The target is a DUF1127 domain-containing protein from Paracoccaceae.

Target sequence: MAYVIHNTSAGGEGFVARMRDRWSRYKTYRRTYAELSNLSSRDLADLGISRNMISRLAREAADGK

Starting nanobody, numbered sequentially along its chain: QVQLQESGGGLVQAGGSLRLSCAASGRPFRLKLMGWFRQAPGKEREFVAAVRRSGGDTYYADSVKGRFTISRDNAKNTVFLQMNSLKPEDTAVYYCAGTLLSFFEGELGYIVYWGKGTQVTVSS

Predicted starting complex, target first:
């Protein structure tokens, strides 16, 4: 199951939404990685996340998983 | 650390309205984004609506734009979903969701706090 908050949903979205082009996946990876890395140790512990998981989690987010 | 509790689901006739509420407890001020997802039987969970902590920026799935309105009361740490002009296709379990991130991405459940869900049934 995948879900994304989009700031746009104009026509033509089917191709982009279905495939997630190469640039979109890279931007999602970078954003997710940065935001998880900036969480406090307390916030990460509350989520059950160690810092060594962040790269994998960012890849999963970028791939729609 | 964050707990989400939905209420307001039920049975309603097509064309009717329902208002869902989601109360956040624990450290809800840490949530940057709260919203609603729904899952109909045999289908994948899908995004419905989201609102940022400030209450200024809102996002909607195309299927609900113009019919649903999301809002947030930060003083009560509560998010509401006003659902108008309901259709049988809106029948689903509705889940409140919240995240410490600026966005909802993927199916990473442990990045997202989930409520237990509330059933909405829209009859013809």
């Amino acid at each position: 199951m995948a879900y994304v908050i989009h700031n746009t949903s104009a026509g033509g979205e089917g191709f982009v939404a279905r495939m997630r082009d190469r640039w979109s996946r890279y931007k999602t990876y970078r954003r997710t990685y940065a935001e998880l890395s900036n969480l406090s140790s307390r916030d990460l512990a509350d989520l059950g996340i160690s810092r060594n998981m962040i790269s994998r989690l960012a890849r999963e987010a970028a791939d729609g998983k | 650390q964050v707990q989400l509790q939905e209420s307001g689901g039920g049975l309603v006739q097509a064309g009717g309205s329902l208002r869902l509420s989601c109360a956040a407890s624990g450290r809800p001020f840490r949530l940057k984004l709260m919203g609603w997802f729904r899952q109909a039987p045999g289908k994948e969970r899908e995004f419905v609506a989201a609102v940022r902590r400030s209450g200024g920026d809102t996002y909607y799935a195309d299927s609900v734009k113009g019919r649903f309105t999301i809002s947030r009361d930060n003083a009560k740490n509560t998010v509401f979903l006003q659902m108008n002009s309901l259709k049988p296709e809106d029948t689903a379990v509705y889940y409140c969701a919240g995240t410490l991130l600026s966005f909802f991405e993927g199916e990473l459940g442990y990045i997202v706090y989930w409520g237990k869900g509330t059933q909405v049934t829209v009859s013809s």

All structures and binding effects described here come from computation, and none has been measured.

## Variant 1: E105L

E105L replaces a glutamate in the binder's CDR3 with leucine. The starting design cannot be placed reliably on the target, so the contacts of E105 are unknown. Introducing E105L increases the binder's predicted affinity, and the variant becomes the running best. L105 rests against target T32. Leucine probably helps because it is easier to bury than a charged carboxylate.

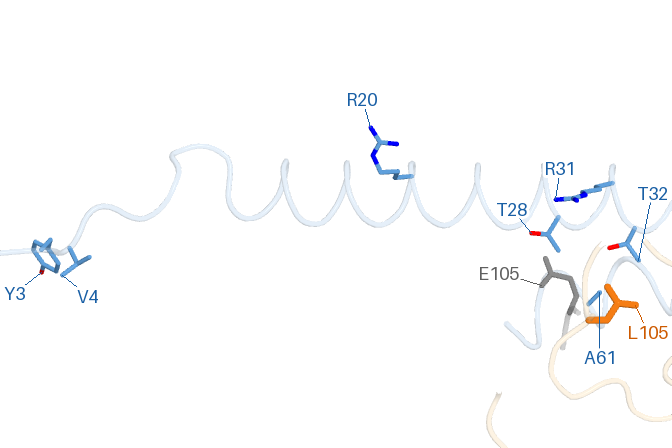
E105L near target V4, T32 and A61, with the old side chain gray, the new one orange and target residues blue. Throughout, dashed lines are the polar contacts of just the one model drawn; the text goes by what most predictions agree on, which may be fewer bonds.

## Variant 2: E107P+L108I

In CDR3, E107 has no stable partner, while L108 lies against target E60 and A61. Modeling suggests that, upon E107P+L108I, the binder retains about the same affinity, so neither substitution is kept. P107 finds no partner either, I108 meets target K65 instead, and binder Y113 leaves target D46. The contacts seem to be rearranged without net benefit.

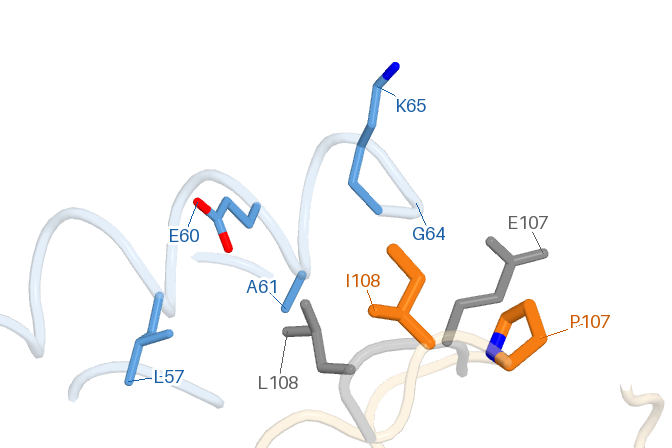
E107P+L108I beside target E60, A61, G64 and K65.

## Variant 3: S102K+L105T

CDR3 residue S102 hydrogen-bonds to target R31 and E35, and L105 touches target T32. The predicted verdict on S102K+L105T is roughly neutral for binding, and the running best stands. Binder K102 and K32 both form salt bridges with target E35, but T105 only grazes target A61. Better charge pairing may offset poorer packing at position 105.

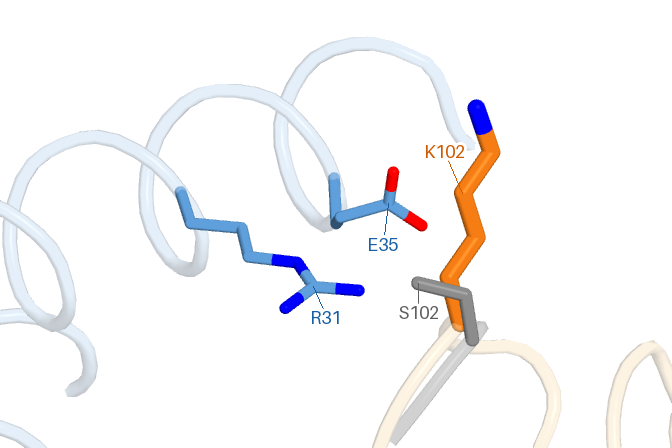
S102K beside target R31 and E35.

## Variant 4: L101Y+Y110R

In CDR3, L101 nestles among target E35, L36 and L39, and Y110 contacts target L57. Introducing L101Y+Y110R decreases predicted affinity, and the pair is dropped. The binder no longer has a well-defined position. Tyrosine may crowd the target's leucines, or arginine may suit target L57 poorly; the effects cannot be separated.

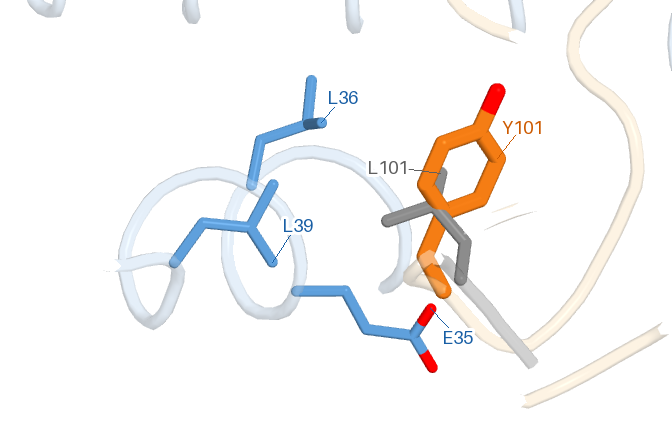
L101Y beside target E35, L36 and L39.

## Variant 5: K32R+E107P

Neither K32 in CDR1 nor E107 in CDR3 contacts the target consistently. Modeling suggests that, upon K32R+E107P, the binder gains affinity, making this the running best. R32 forms a salt bridge with target E35, P107 settles against target A61 and G64, and binder L108 reaches target L57.

Arginine offers more hydrogen-bonding geometries than lysine, and proline may stiffen the loop in a useful shape. Yet E107P brings no net gain alongside L108I in variant 2, so proline alone cannot take the credit.

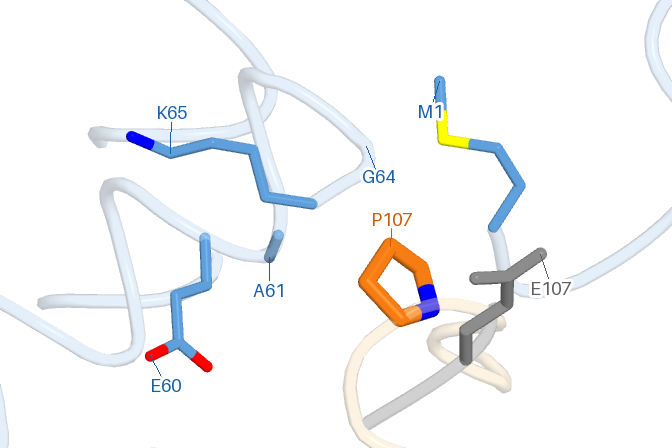
E107P beside target E60, A61 and G64.

## Variant 6: R32K+F104L

R32 in CDR1 pairs with target E35, while F104 in CDR3 hydrogen-bonds to target A2, backbone to backbone. For R32K+F104L, the computed verdict is strongly destabilizing for binding, and the running best is unchanged. No reliable complex emerges. Lysine may give up the salt bridge, but earlier designs dock with K32, which casts suspicion on F104L. Although leucine has the same backbone groups, the aromatic ring may help position them.

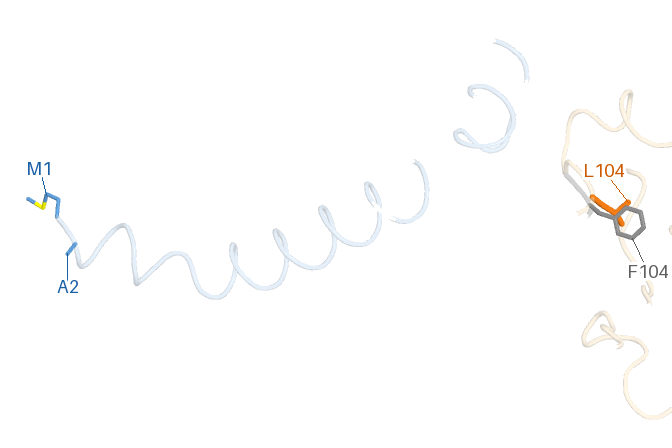
F104L beside target M1 and A2.

## Variant 7: F29S+R52S

F29 in CDR1 has no regular target contact, and R52 in CDR2 sits near the likewise positive target R31. Introducing F29S+R52S lowers predicted affinity, so both are discarded. Neither serine engages the target, and binder L105 and P107 lose touch with target A61. Any relief from charge repulsion is apparently outweighed, perhaps because one of the larger side chains supports the binding loops.

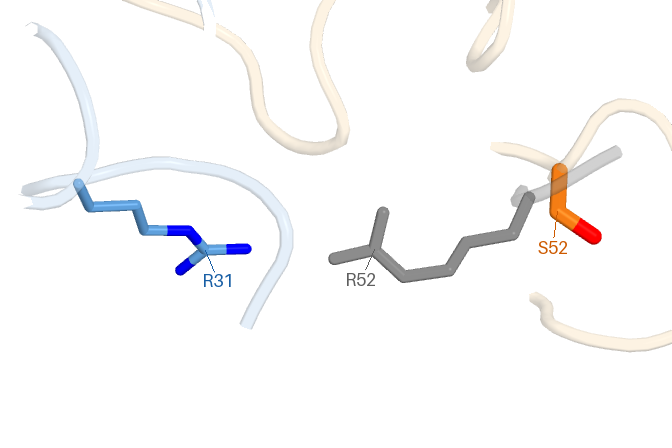
R52S beside target R31.

## Variant 8: F104W+G106M+P107Y

Within CDR3, F104 bonds to the backbone of target A2, G106 has no stable partner, and P107 touches target A61 and G64. Modeling suggests that, upon F104W+G106M+P107Y, the binder loses much of its affinity, and the variant is set aside. Its placement becomes uncertain. Adding bulk while removing both glycine's freedom and proline's constraint plausibly distorts the loop.

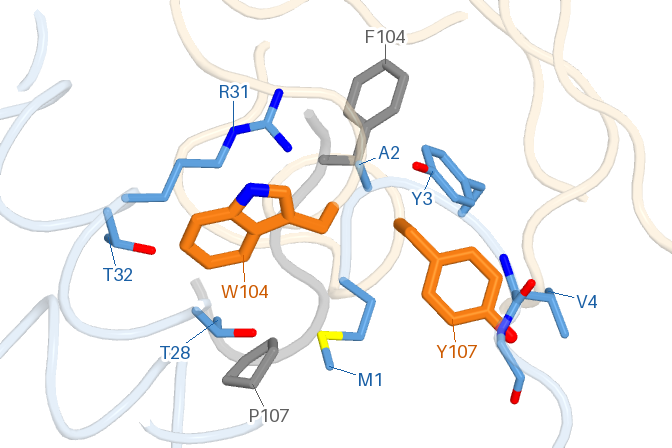
F104W+P107Y laid onto the earlier design's pose, near target M1 to I5, R31 and T32.

## Variant 9: S102W+P107H+Y110Q

In CDR3, S102 bonds to target R31 and E35, P107 touches target A61 and G64, and Y110 contacts target L57 while hydrogen-bonding to E60. The predicted verdict on S102W+P107H+Y110Q is strongly destabilizing for binding, so none is kept. The binder shifts: W102 lies against target R31 and E35, H107 moves to target M1 and K65, and Q110 makes only glancing contacts. Binder F47 leaves target Y3, and binder L100 leaves target L47. The new contacts seem to cost the wider fit.

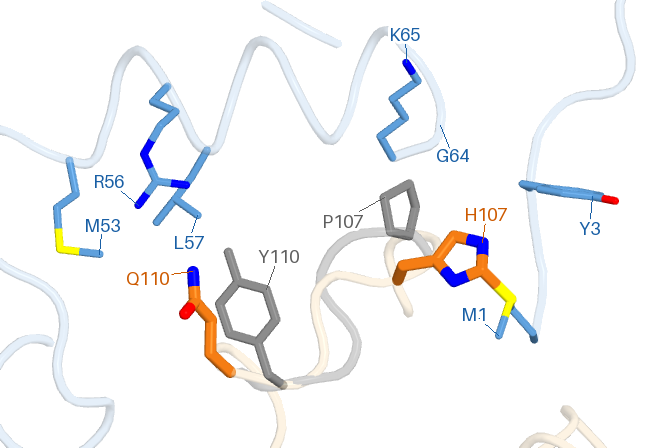
P107H+Y110Q near target M1, M53, L57 and K65.

## Variant 10: R27N+L100V+L105I

R27 in CDR1 forms a salt bridge with target D43, beside target R42. In CDR3, L100 spans target L39, D43 and L47, and L105 touches target T32 and A61. Introducing R27N+L100V+L105I decreases predicted affinity, and the running best holds. I105 keeps the same partners, but N27 disengages and V100 reaches only target L39. These losses are the likelier cause, despite a new salt bridge between binder R30 and target D46.

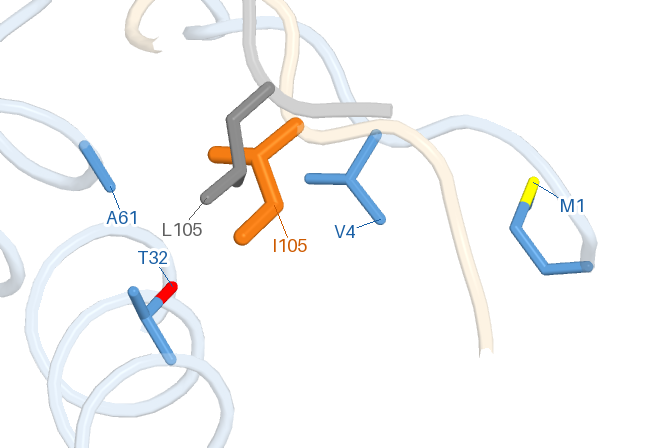
L105I beside target V4, T32 and A61.

## Variant 11: F103N+G109L

In CDR3, F103 lies against target A2, R31 and E35, while G109 has no consistent contact. Modeling suggests that, upon F103N+G109L, the binder gains affinity, and both substitutions enter the running best. Neither new residue holds a stable contact, and binder L105 loosens from target A61. Binder R52 no longer sits close to target R31, which may ease repulsion, but the contacts do not clearly explain the gain.

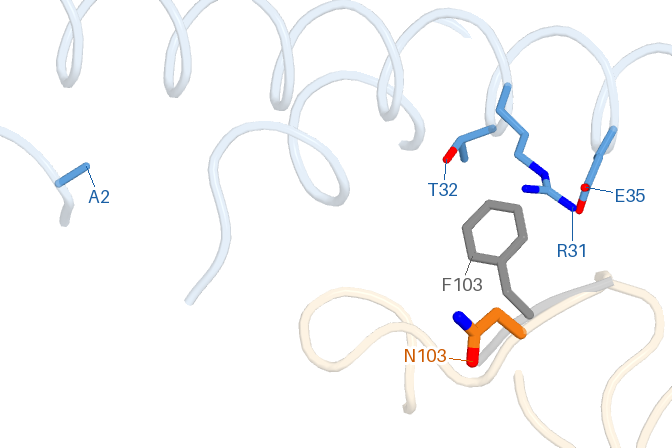
F103N beside target A2, R31, T32 and E35.

## Variant 12: R30K

R30 in CDR1 forms a salt bridge with target D43. For R30K, the computed verdict is about neutral for binding, so arginine stays. K30 makes the same bridge, suggesting that either positive side chain serves here.

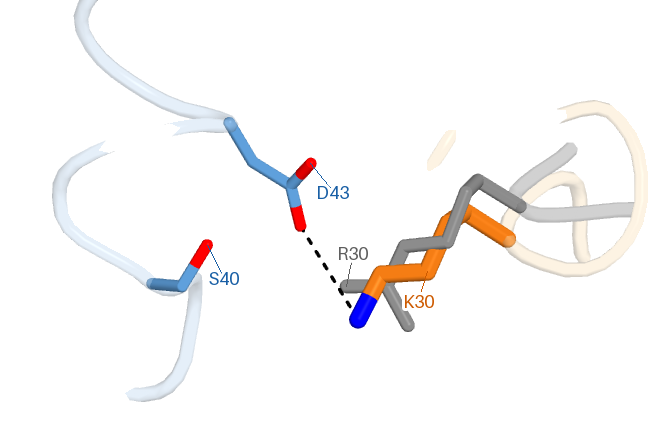
R30K beside target S40 and D43.

## Variant 13: L105P+L109E+I111L

In CDR3, L105 brushes target T32 and A61, L109 has no stable partner, and I111 touches target I49. Introducing L105P+L109E+I111L sharply decreases predicted affinity, and the variant is dropped. L111 reaches target L47 and I49, but P105 and E109 engage nothing steadily, and binder Q1 and P107 lose packing against target D46 and E60, respectively. Proline may bend the loop unfavorably, or glutamate may bring unwelcome charge toward an acidic surface.

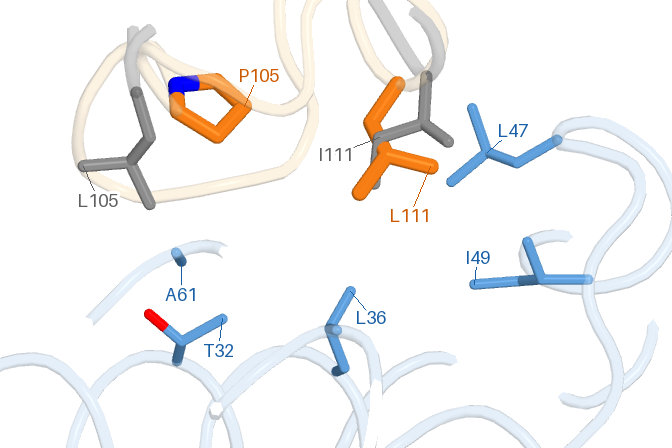
L105P+I111L near target T32, L47, I49 and A61.

## Variant 14: R27N+Y110N+I111W

R27 in CDR1 pairs with target D43; in CDR3, Y110 contacts target L57 and E60, and I111 touches target I49. Modeling suggests that, upon R27N+Y110N+I111W, the binder suffers a large loss of affinity, leaving the running best in place. There is no dependable complex to inspect. The asparagines are probably too short to preserve the old contacts, and tryptophan may be too large for its site.

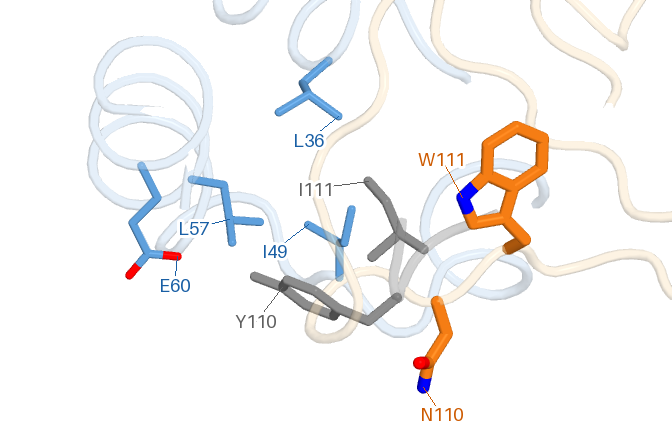
Y110N+I111W beside target L36, I49, L57 and E60.

## Variant 15: R27D+R32K+S102N

In CDR1, R27 bridges to target D43 beside R42, and R32 now only skims target E35. S102 in CDR3 bonds to target R31 and E35. The predicted verdict on R27D+R32K+S102N is destabilizing for binding, and none is carried forward. D27 pairs with target R42, K32 disengages, and N102 holds target E35 but not R31. Binder Q1 and Y113 lose contacts with target D46, while binder R30 pairs with it but comes near target R42. Reversing a charge may satisfy one neighbor while unsettling the surrounding network.

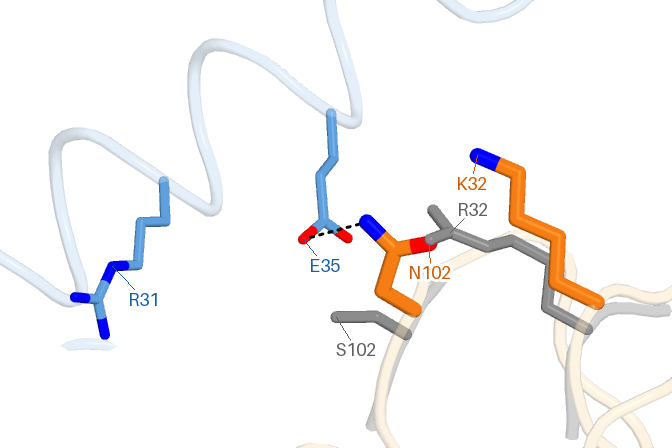
R32K+S102N beside target R31 and E35.

## Variant 16: L101F+P107N

In CDR3, L101 touches target E35 and L36, and P107 lies against target E60, A61 and G64. Introducing L101F+P107N greatly reduces predicted affinity, so the pair is discarded. F101 adds target L39, and N107 hydrogen-bonds to the backbone of target E60 but leaves A61. Binder Y110 also slips off target L57. The added contacts may not repay the loss of proline's rigidity or the cost of accommodating a ring.

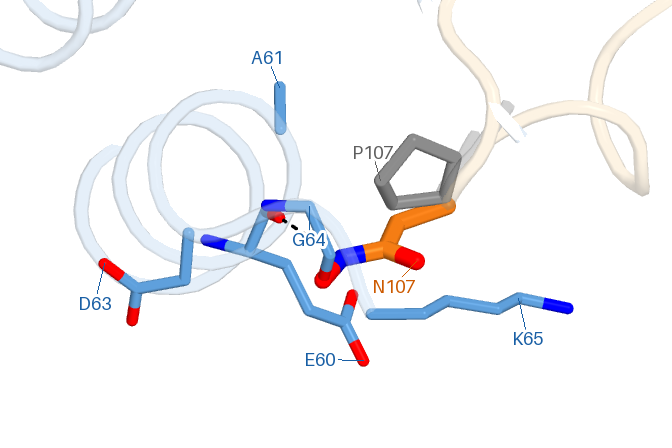
P107N beside target E60, A61 and G64.

## Variant 17: L33A+L108I+I111L

L33 in CDR1 has no regular target contact; in CDR3, L108 touches target L57 and A61, and I111 touches target I49. Modeling suggests that, upon L33A+L108I+I111L, the binder gains affinity, and this becomes the running best. I108 meets target E60 and A61, and L111 spans target I49 and L57, while binder Y110 leaves L57. Binder N103 now rests on target A2, and binder L105 on target T32 and A61.

Small changes in shape may seat the whole loop better. Both L108I and I111L appear earlier in variants that bring no gain, so the combination, or L33A, probably matters.

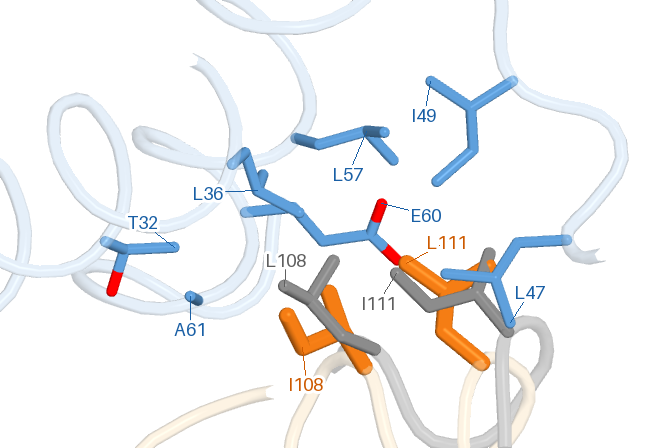
L108I+I111L beside target I49, L57, E60 and A61.

## Variant 18: L100V+Y110H

In CDR3, L100 covers target L39, D43 and L47, and Y110 leans on and hydrogen-bonds to target E60. For L100V+Y110H, the computed verdict is strongly destabilizing for binding, and neither is kept. V100 again reaches only target L39, while H110 merely grazes target L57 and E60. Both replacements appear too short, although their separate costs are unknown.

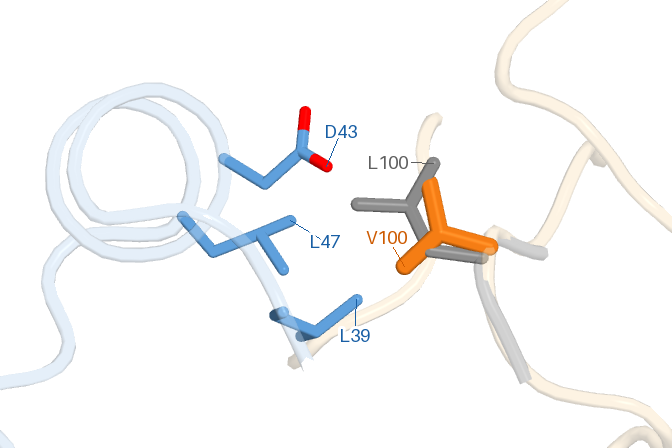
L100V beside target L39, D43 and L47.

## What the predictions favor

The overall best is variant 17, which carries K32R+L33A+F103N+E105L+E107P+L108I+G109L+I111L. It has a confidently modeled interface and is predicted to bind far better than the start.

Final sequence: QVQLQESGGGLVQAGGSLRLSCAASGRPFRLRAMGWFRQAPGKEREFVAAVRRSGGDTYYADSVKGRFTISRDNAKNTVFLQMNSLKPEDTAVYYCAGTLLSNFLGPILYLVYWGKGTQVTVSS

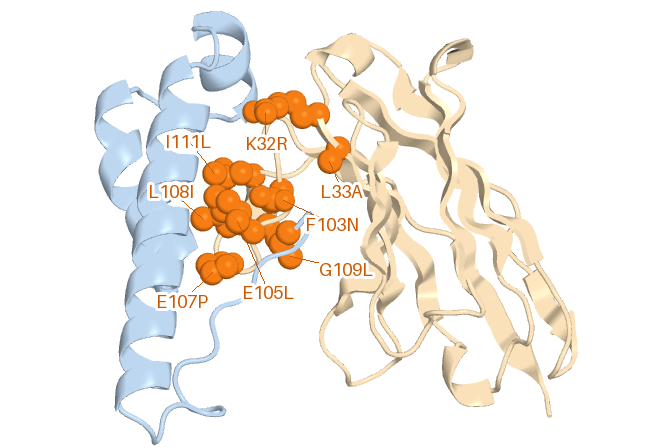
The final complex, with the target pale blue, the binder pale orange and side chains that differ from the start as orange spheres.

The predictions favor a CDR3 that lays medium-sized aliphatic side chains across the target's helices and adjoining loops. Binder L100 covers target L39 and L47, L101 meets target L36, L105 lies between target T32 and A61, and L111 spans target I49 and L57. Binder P107 and I108 fit around target E60 and A61, where Y110 adds a hydrogen bond. Only E105L shows a predicted benefit in isolation; the other preferences are largely inferred from combined substitutions.

The target's N-terminal segment takes backbone hydrogen bonds from binder F104 and G106, while binder F37, F47, F104 and L109 surround target Y3. Its acidic residues favor positive charges and hydrogen-bond donors: binder R32 and S102 for target E35, R27 and either arginine or lysine at 30 for target D43, and Q1 and Y113 for target D46.

The predictions disfavor variants that shorten binder L100, put an aromatic ring at 101, place glutamate or proline at 105, or replace R27, F104, Y110 or an established P107. A new salt bridge or hydrogen bond is not expected to help if it costs the packing that holds CDR3 against the target.